# Side-chain preferences of a nanobody against the helicase loader DnaB

A single glutamate, carried on a helix, stands out among the leucines, aromatic rings and polar loop residues of the site examined here. The target is the replicative DNA helicase loader DnaB from Bacillales, possibly one domain of it, and the binder is a nanobody. All structures are computed, so every effect on binding is a prediction rather than a measurement.

Target sequence: MLNLLNDPDFMQKCETVSPLDMVKYLTGGNIRGLEKIALGALANRKQLPPNVVNVLIVYFFSTFANKVYDRNDLARLYDYWASNHVYSFGKAQEMTAEDIEKVLAGLK

Starting nanobody: EVQLVESGGGLVQPGGSLTLSCAASGFTLSRNAMAWYRQAPGKKRELVAGIVVSGHAIWMDSVKGRFTISRDNAKNSVYLQMNSLRAEDTAVYYCATYKGYVASTFSESDVALWGQGTLVTVSS

The predicted pose of the binder on its target:
């Protein structure tokens, strides 16, 4: 099975770019107001390293292109990963195995 | 009506080339990850290549170096350039769209919309 997060070039991007630049990349430079609001909710959170935050962003935006979503859902996932000590790229990859909508339903 | 329409399939000799096209109508594909799948007779449908909104692409090993996936958002289309074709490439090729800007696994179960397929036959 092909997995984007196991692709070396994509992994390097996760390791090297800021979360804002990751969202710009994923949206092709066309960030909606909703994406800005969701990222803004993370502004004061410093628990997770940027490469893990980038994996979280990939996980989130694999489901939510062109959809309205709860502006707090990205922050909920962040706090969930932080509470589970997701501090490495490898652990973050493991976390993406769960269905994001099932995970979010459990957090609300 | 929202749909994906593939074209460009046909009969080709081994070593030959084909370009498959996939045009979206009823929506713009500029915000969606896209993929090409194929299904050979008697086999399960398999991912050939995937491309995210940014243009980053991944490939199954057997086609890497021979096939190129690309997107043209201005034409609302995705392409599969197939070179050095082999008999084992014979299949119905399907265009697929995902809900998100990426598809981390490019899993078939996450496909939001399928095309109807275009047949590629590689035969001497």
């Amino acid at each position: 099975m092909l997995n984007l997060l196991n692709d070396p070039d994509f992994m390097q991007k996760c390791e090297t770019v800021s979360p804002l630049d990751m969202v710009k990349y994923l949206t092709g430079g066309n960030i909606r107001g909703l994406e800005k609001i969701a990222l803004g909710a993370l502004a004061n959170r410093k628990q997770l390293p940027p490469n893990v935050v980038n994996v979280l962003i990939v996980y989130f935006f694999s489901t939510f292109a062109n959809k309205v979503y709860d502006r707090n859902d990205l922050a909920r996932l962040y706090d969930y990963w932080a509470s589970n000590h997701v501090y490495s790229f490898g652990k973050a990859q493991e976390m993406t195995a769960e269905d994001i909508e099932k995970v979010l339903a459990g957090l609300k | 009506e929202v749909q994906l329409v593939e074209s460009g399939g046909g009969l080709v000799q081994p070593g030959g080339s084909l370009t498959l096209s996939c045009a979206a109508s009823g929506f713009t594909l500029s915000r969606n990850a896209m993929a090409w799948y194929r299904q050979a007779p008697g086999k399960k449908r398999e991912l050939v290549a995937g491309i995210v909104v940014s243009g980053h692409a991944i490939w199954m090993d057997s086609v890497k170096g021979r096939f190129t996936i690309s997107r043209d958002n201005a034409k609302n289309s995705v392409y599969l350039q197939m070179n050095s074709l082999r008999a084992e490439d014979t299949a119905v090729y399907y265009c697929a769209t995902y809900k998100g800007y990426v598809a981390s696994t490019f899993s078939e179960s996450d496909v939001a919309l399928w095309g109807q397929g275009t047949l590629v036959t590689v035969s001497s």

Numbering runs sequentially along each chain, without an antibody scheme. Each variant is built on the incumbent, the best design so far, and compared with it.

## CDR2 and CDR1

The first swap is I58P in CDR2. The starting design has no reliable placement on the target, so the isoleucine has no assignable contacts. Proline is predicted to make the nanobody bind worse, and is not kept. The placement stays uncertain, so contacts cannot explain the loss.

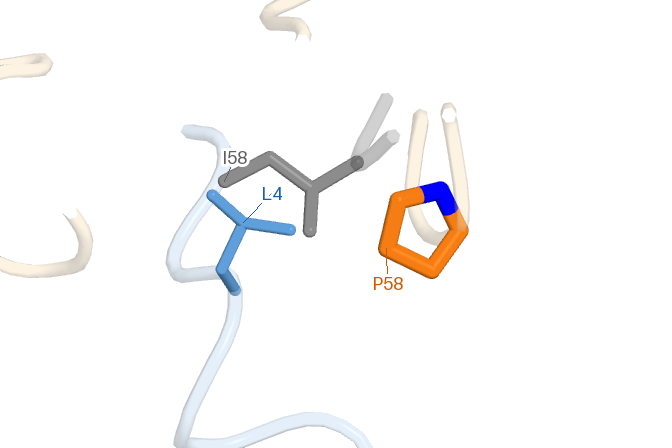
I58P near target L4, with the old binder laid onto the new pose, the old side chain gray, the new one orange and the target's residues blue. These views use one predicted model apiece and draw its polar contacts as dashes; the description keeps to bonds found in a majority of the models.

S54M replaces a small CDR2 hydroxyl, its partners also unknown, with a long, flexible side chain. There is reason to expect weaker binding, and serine stays. This model is no more settled and offers no structural explanation.

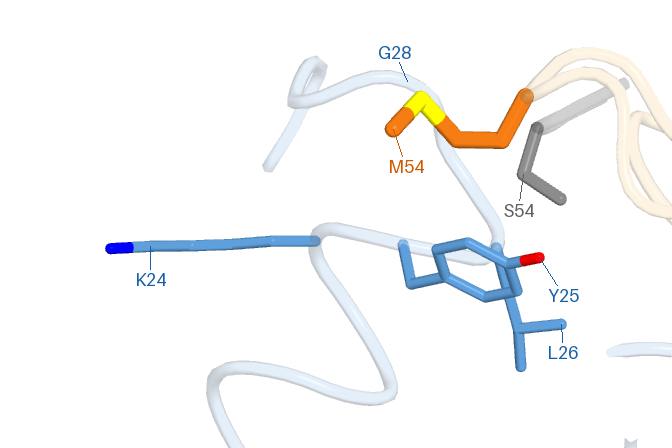
S54M beside target K24, Y25, L26 and G28.

R31D reverses a charge in CDR1, where the arginine's contacts are likewise undefined. The variant probably binds less strongly, according to the prediction, and is set aside. With neither design reliably placed, the cause remains open.

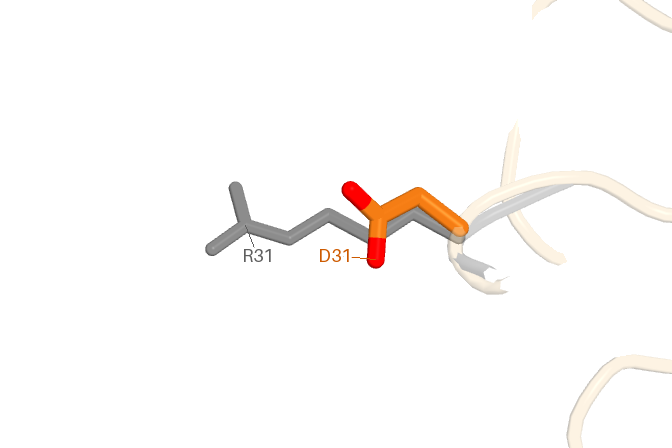
R31D, with the old binder laid onto the new pose and no target residue near enough to draw.

V52L adds one carbon to a CDR2 valine with no assignable partners. The binder with V52L is predicted to outbind the incumbent by a wide margin and takes its place. The complex now has a well-defined arrangement, in which the leucine rests against target L4 and F10. Its extra reach plausibly engages a hydrophobic patch that valine cannot fill.

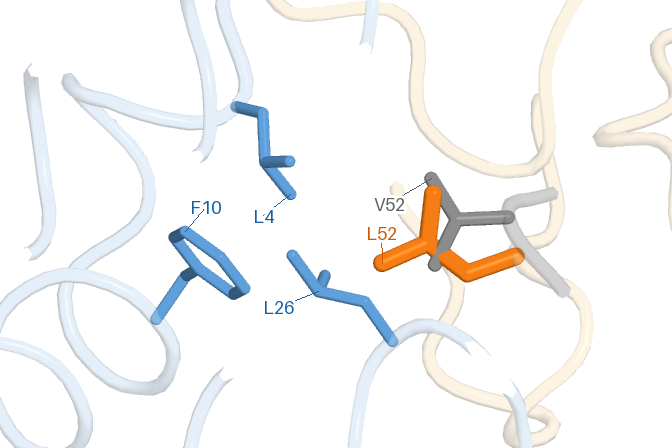
V52L among target L4, F10 and L26.

## The polar patch and the CDR3 contacts

R31N removes an arginine that, in the new incumbent, forms a salt bridge with target E35 and hydrogen bonds with target N66 and the N30 backbone. It also lies against target R32, despite their like charges. The swap makes predicted binding far worse and is dropped. The nanobody loses its defined placement, presumably because a short, neutral amide cannot span this polar network.

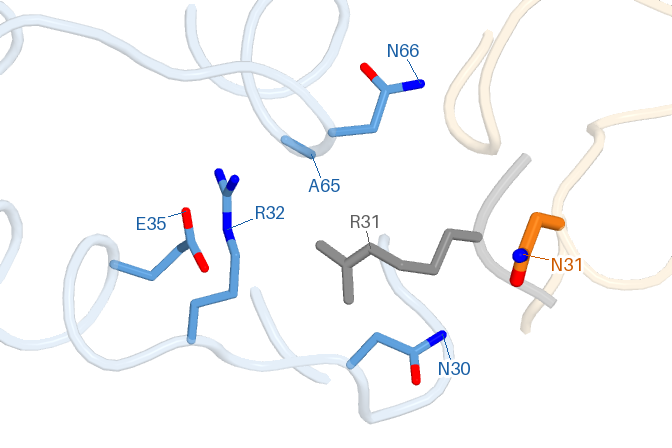
R31N with target N30, R32, E35, A65 and N66.

In CDR3, V102S alters a valine nestled against target L26, F61 and S62. Much weaker binding is to be expected, so valine remains. No dependable arrangement emerges, which suggests that a small hydroxyl is a poor substitute in these largely nonpolar surroundings.

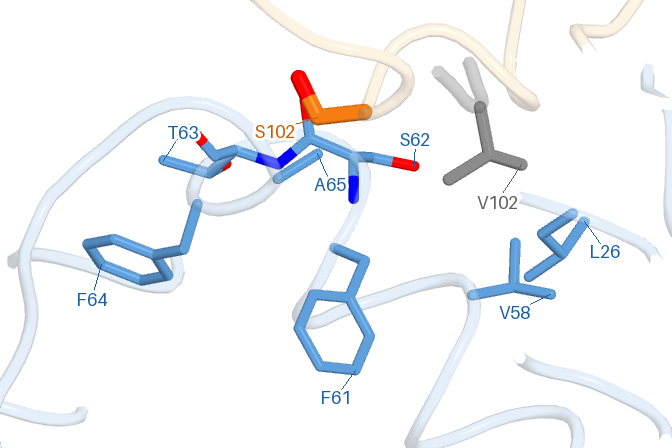
V102S laid onto the earlier design's pose, with target L26, V58, F61, S62 and their neighbors.

S104I replaces a CDR3 serine whose backbone hydrogen-bonds to target S62 and to the backbone of target L4. The modeled variant probably binds more strongly, and it becomes the incumbent, carrying V52L along. Isoleucine keeps the bond to target L4 and adds packing against target L5, V58, Y59 and T96. The likely benefit is burial of nonpolar surface that serine leaves uncovered.

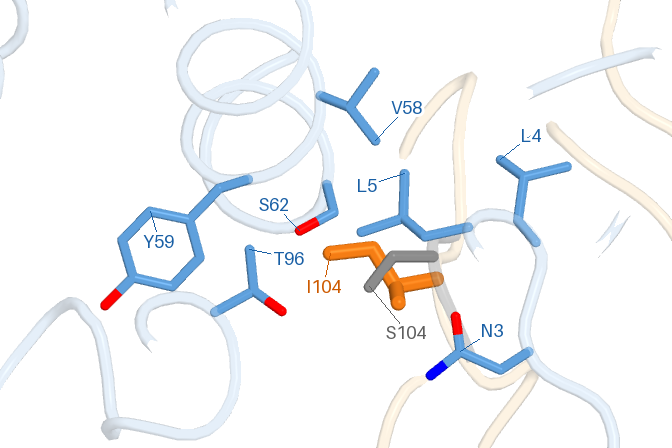
S104I with target L4, L5, V58, Y59, S62 and T96.

R31N is now tested on this background, where the arginine again engages target N30, R32, E35 and N66. This binder is predicted to underperform the incumbent, and arginine is retained. Asparagine only grazes target N30. Binder Y101 shifts from target E35 toward N30 and N66, and binder K99 loses its backbone bond to target N66. The penalty is milder than before, perhaps because binder I104 helps hold the complex together.

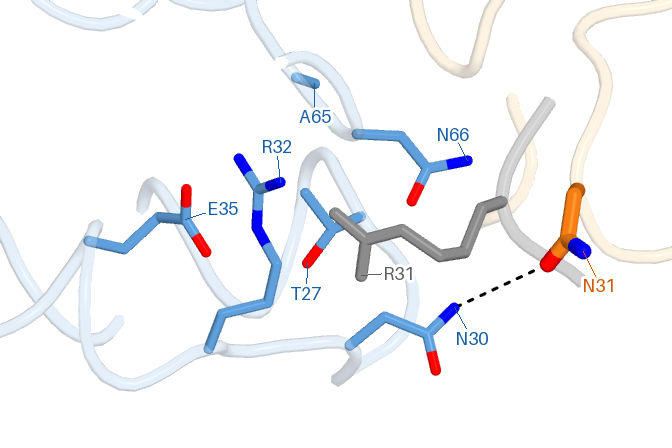
R31N with target T27, N30, R32, E35, A65 and N66.

N32Q+I104L changes a CDR1 asparagine that just brushes target N66, together with the isoleucine lying against target L5, V58, Y59 and T96. The pair leaves predicted binding about the same, and the incumbent stands. Glutamine remains marginal to the interface, while leucine keeps the backbone bond to target L4 and the packing on L5, which may be enough.

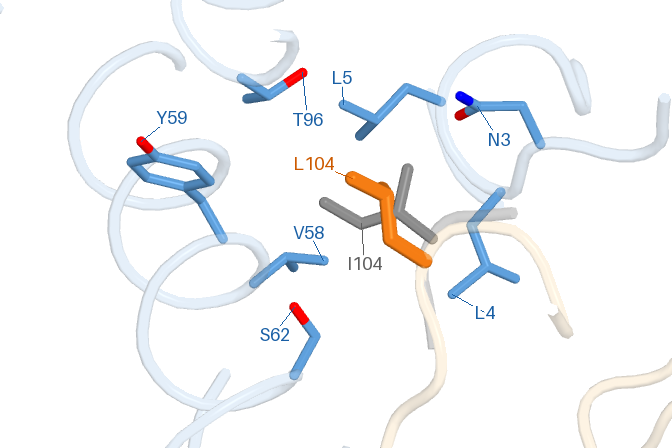
The I104L swap of the pair, with target L4, L5, V58, Y59 and T96.

## Around the target's N-terminal segment

L52T puts a short, polar residue in place of the leucine that meets target L4 and F10. There is reason to expect far weaker binding, and leucine stays. The placement becomes uncertain, as it is with valine. Both residues branch close to the backbone and probably fall short of the patch.

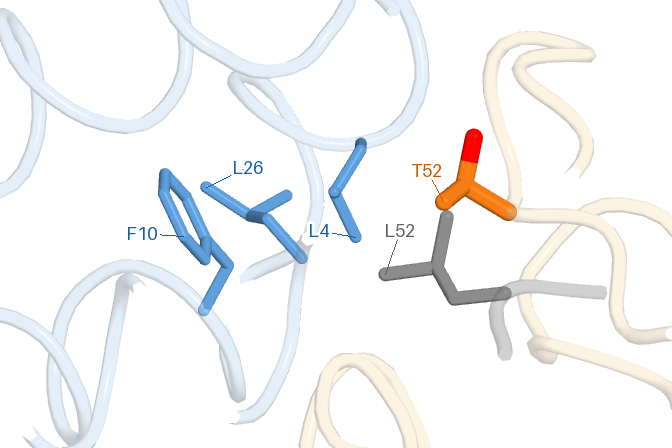
L52T among target L4, F10 and L26.

I104L alone revisits the isoleucine's contacts with target L5, V58, Y59 and T96. In the model this variant probably binds about as strongly, and it is not adopted. Leucine retains the packing on target L5 and the bond to L4, and its backbone also bonds to target S62. Either aliphatic shape seems to serve, so isoleucine's wider contacts appear dispensable.

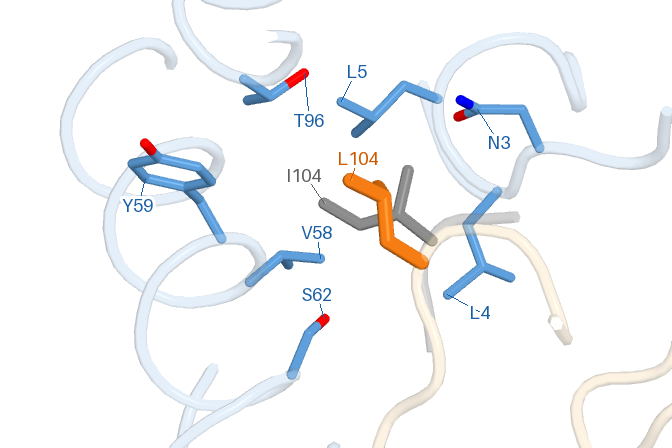
I104L with target L4, L5, V58, Y59, S62 and T96.

S54D+I58D introduces two carboxylates into CDR2. The serine lies against target Y25 and hydrogen-bonds to it, and the isoleucine contacts target L2, L4 and D7. This binder is predicted to fall far short of the incumbent and is discarded. It has no reliable placement. Negative charge beside leucines and an aspartate is plausibly costly, but the two swaps cannot be judged separately.

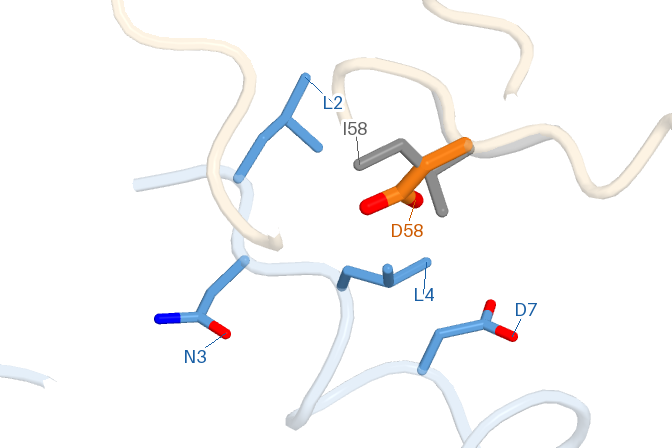
The I58D swap of the pair, laid onto the earlier design's pose, with target L2, N3, L4 and D7.

## CDR1 and the adjoining hydrophobic surface

N32Q alone lengthens the amide that skims target N66. It makes no appreciable difference to predicted binding, and asparagine is kept. Glutamine touches the same residue just as lightly, consistent with a peripheral position.

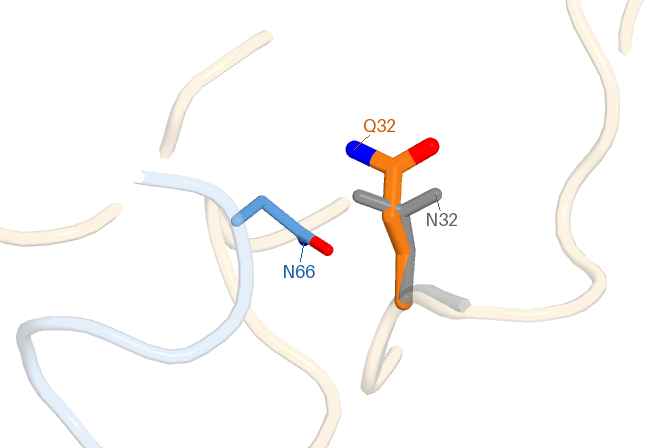
N32Q beside target N66.

Y101A removes a CDR3 ring that contacts target L26, T27, E35, F61 and A65 and hydrogen-bonds to the glutamate. Binding is expected to weaken, so the incumbent holds. Alanine scarcely reaches target L26, and binder R31 loses its contacts with target N30 and R32. Bulk here probably both covers the target surface and supports the nearby arginine.

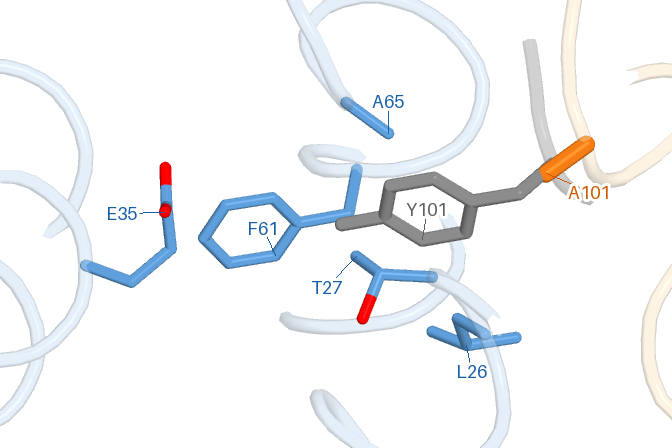
Y101A with target L26, T27, E35, F61 and A65.

I104Y places an aromatic ring where isoleucine meets target L5, V58, Y59 and T96. The variant probably binds far less strongly, by the prediction, and is not carried forward. Tyrosine preserves the backbone bond to target L4 and lies against target L4, L5, V58 and S62. These contacts alone do not explain so large a loss, though the rigid ring may fit poorly in a space that accepts isoleucine or leucine.

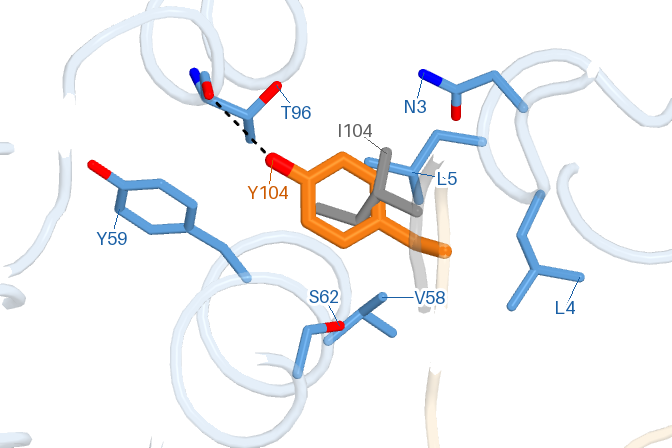
I104Y with target L4, L5, V58, Y59, S62 and T96.

R31N+L52Y changes both the arginine paired with target E35 and the leucine resting on target L4 and F10. This binder is predicted to underperform the incumbent greatly, and neither swap is kept. No trustworthy arrangement remains. Since R31N alone costs less on the same background, tyrosine probably adds to the damage, perhaps by crowding the hydrophobic patch.

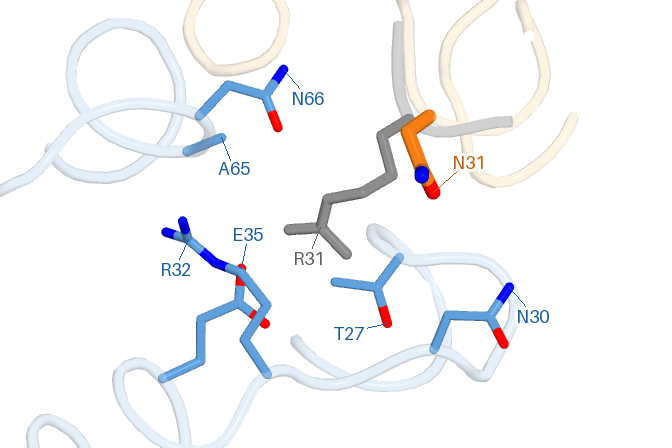
The R31N swap of the pair, laid onto the earlier design's pose, with target N30, R32, E35 and N66.

Y101L+T105A replaces the tyrosine that contacts target L26, T27, E35, F61 and A65, along with a CDR3 threonine that lightly touches target M1, L2 and N3. The pair improves predicted binding and gives a new incumbent. Leucine gives up target E35, keeps the other packing partners and forms a backbone-to-backbone hydrogen bond with target F61. Alanine only brushes target L2 and N3.

Elsewhere, binder K99 gains contact with target T63, and binder V102 trades target L26 for V58. Binder R31 and H56 lose hydrogen bonds to target N30 and Y25, respectively. CDR3 may be seated more favorably against the helix bearing target F61, but neither swap is tested alone, so the credit belongs to the pair.

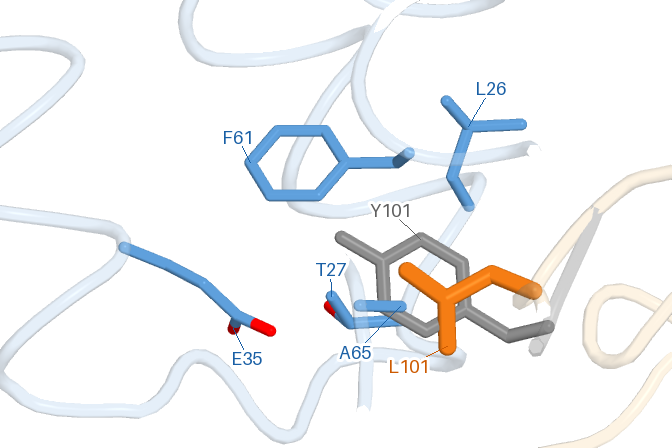
The Y101L swap of the pair, with target L26, T27, E35, F61 and A65.

## The interface as a whole

The best design overall carries V52L+Y101L+S104I+T105A. It is predicted to bind far better than the start, and its interface is modeled with confidence.

Final nanobody: EVQLVESGGGLVQPGGSLTLSCAASGFTLSRNAMAWYRQAPGKKRELVAGILVSGHAIWMDSVKGRFTISRDNAKNSVYLQMNSLRAEDTAVYYCATYKGLVAIAFSESDVALWGQGTLVTVSS

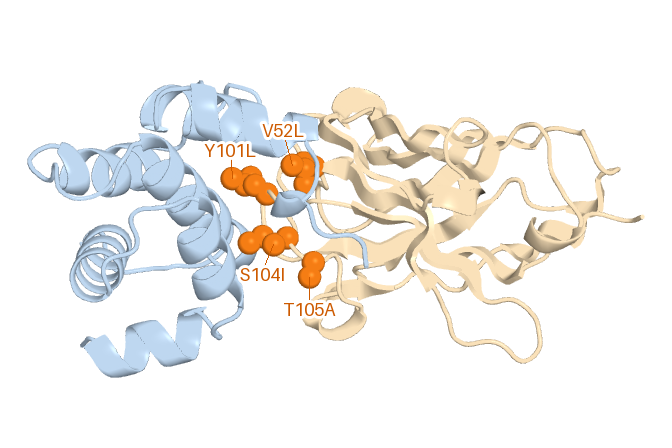
The final complex, with the target pale blue, the binder pale orange and the side chains that differ from the start as orange spheres.

The predictions favor medium-sized aliphatic side chains on this target's hydrophobic surface. Binder position 52 prefers leucine against target L4 and F10, position 102 prefers valine to serine, and position 104 takes isoleucine or leucine beside target L5. Position 101 appears to need more bulk than alanine, with leucine favored in combination with A105. At the polar patch, the models favor binder R31, which reaches target E35 and N66, whereas binder position 32 accepts either amide.

The remaining modeled contacts come from binder S54 on target Y25, binder I58 on target L2 and D7, and the untested binder residues L47, V53, H56 and K99. The predictions argue against valine, threonine and probably tyrosine at binder position 52, tyrosine at 104, and asparagine or aspartate at 31. They also disfavor paired aspartates at 54 and 58 and, on the less certain starting background, methionine at 54 or proline at 58.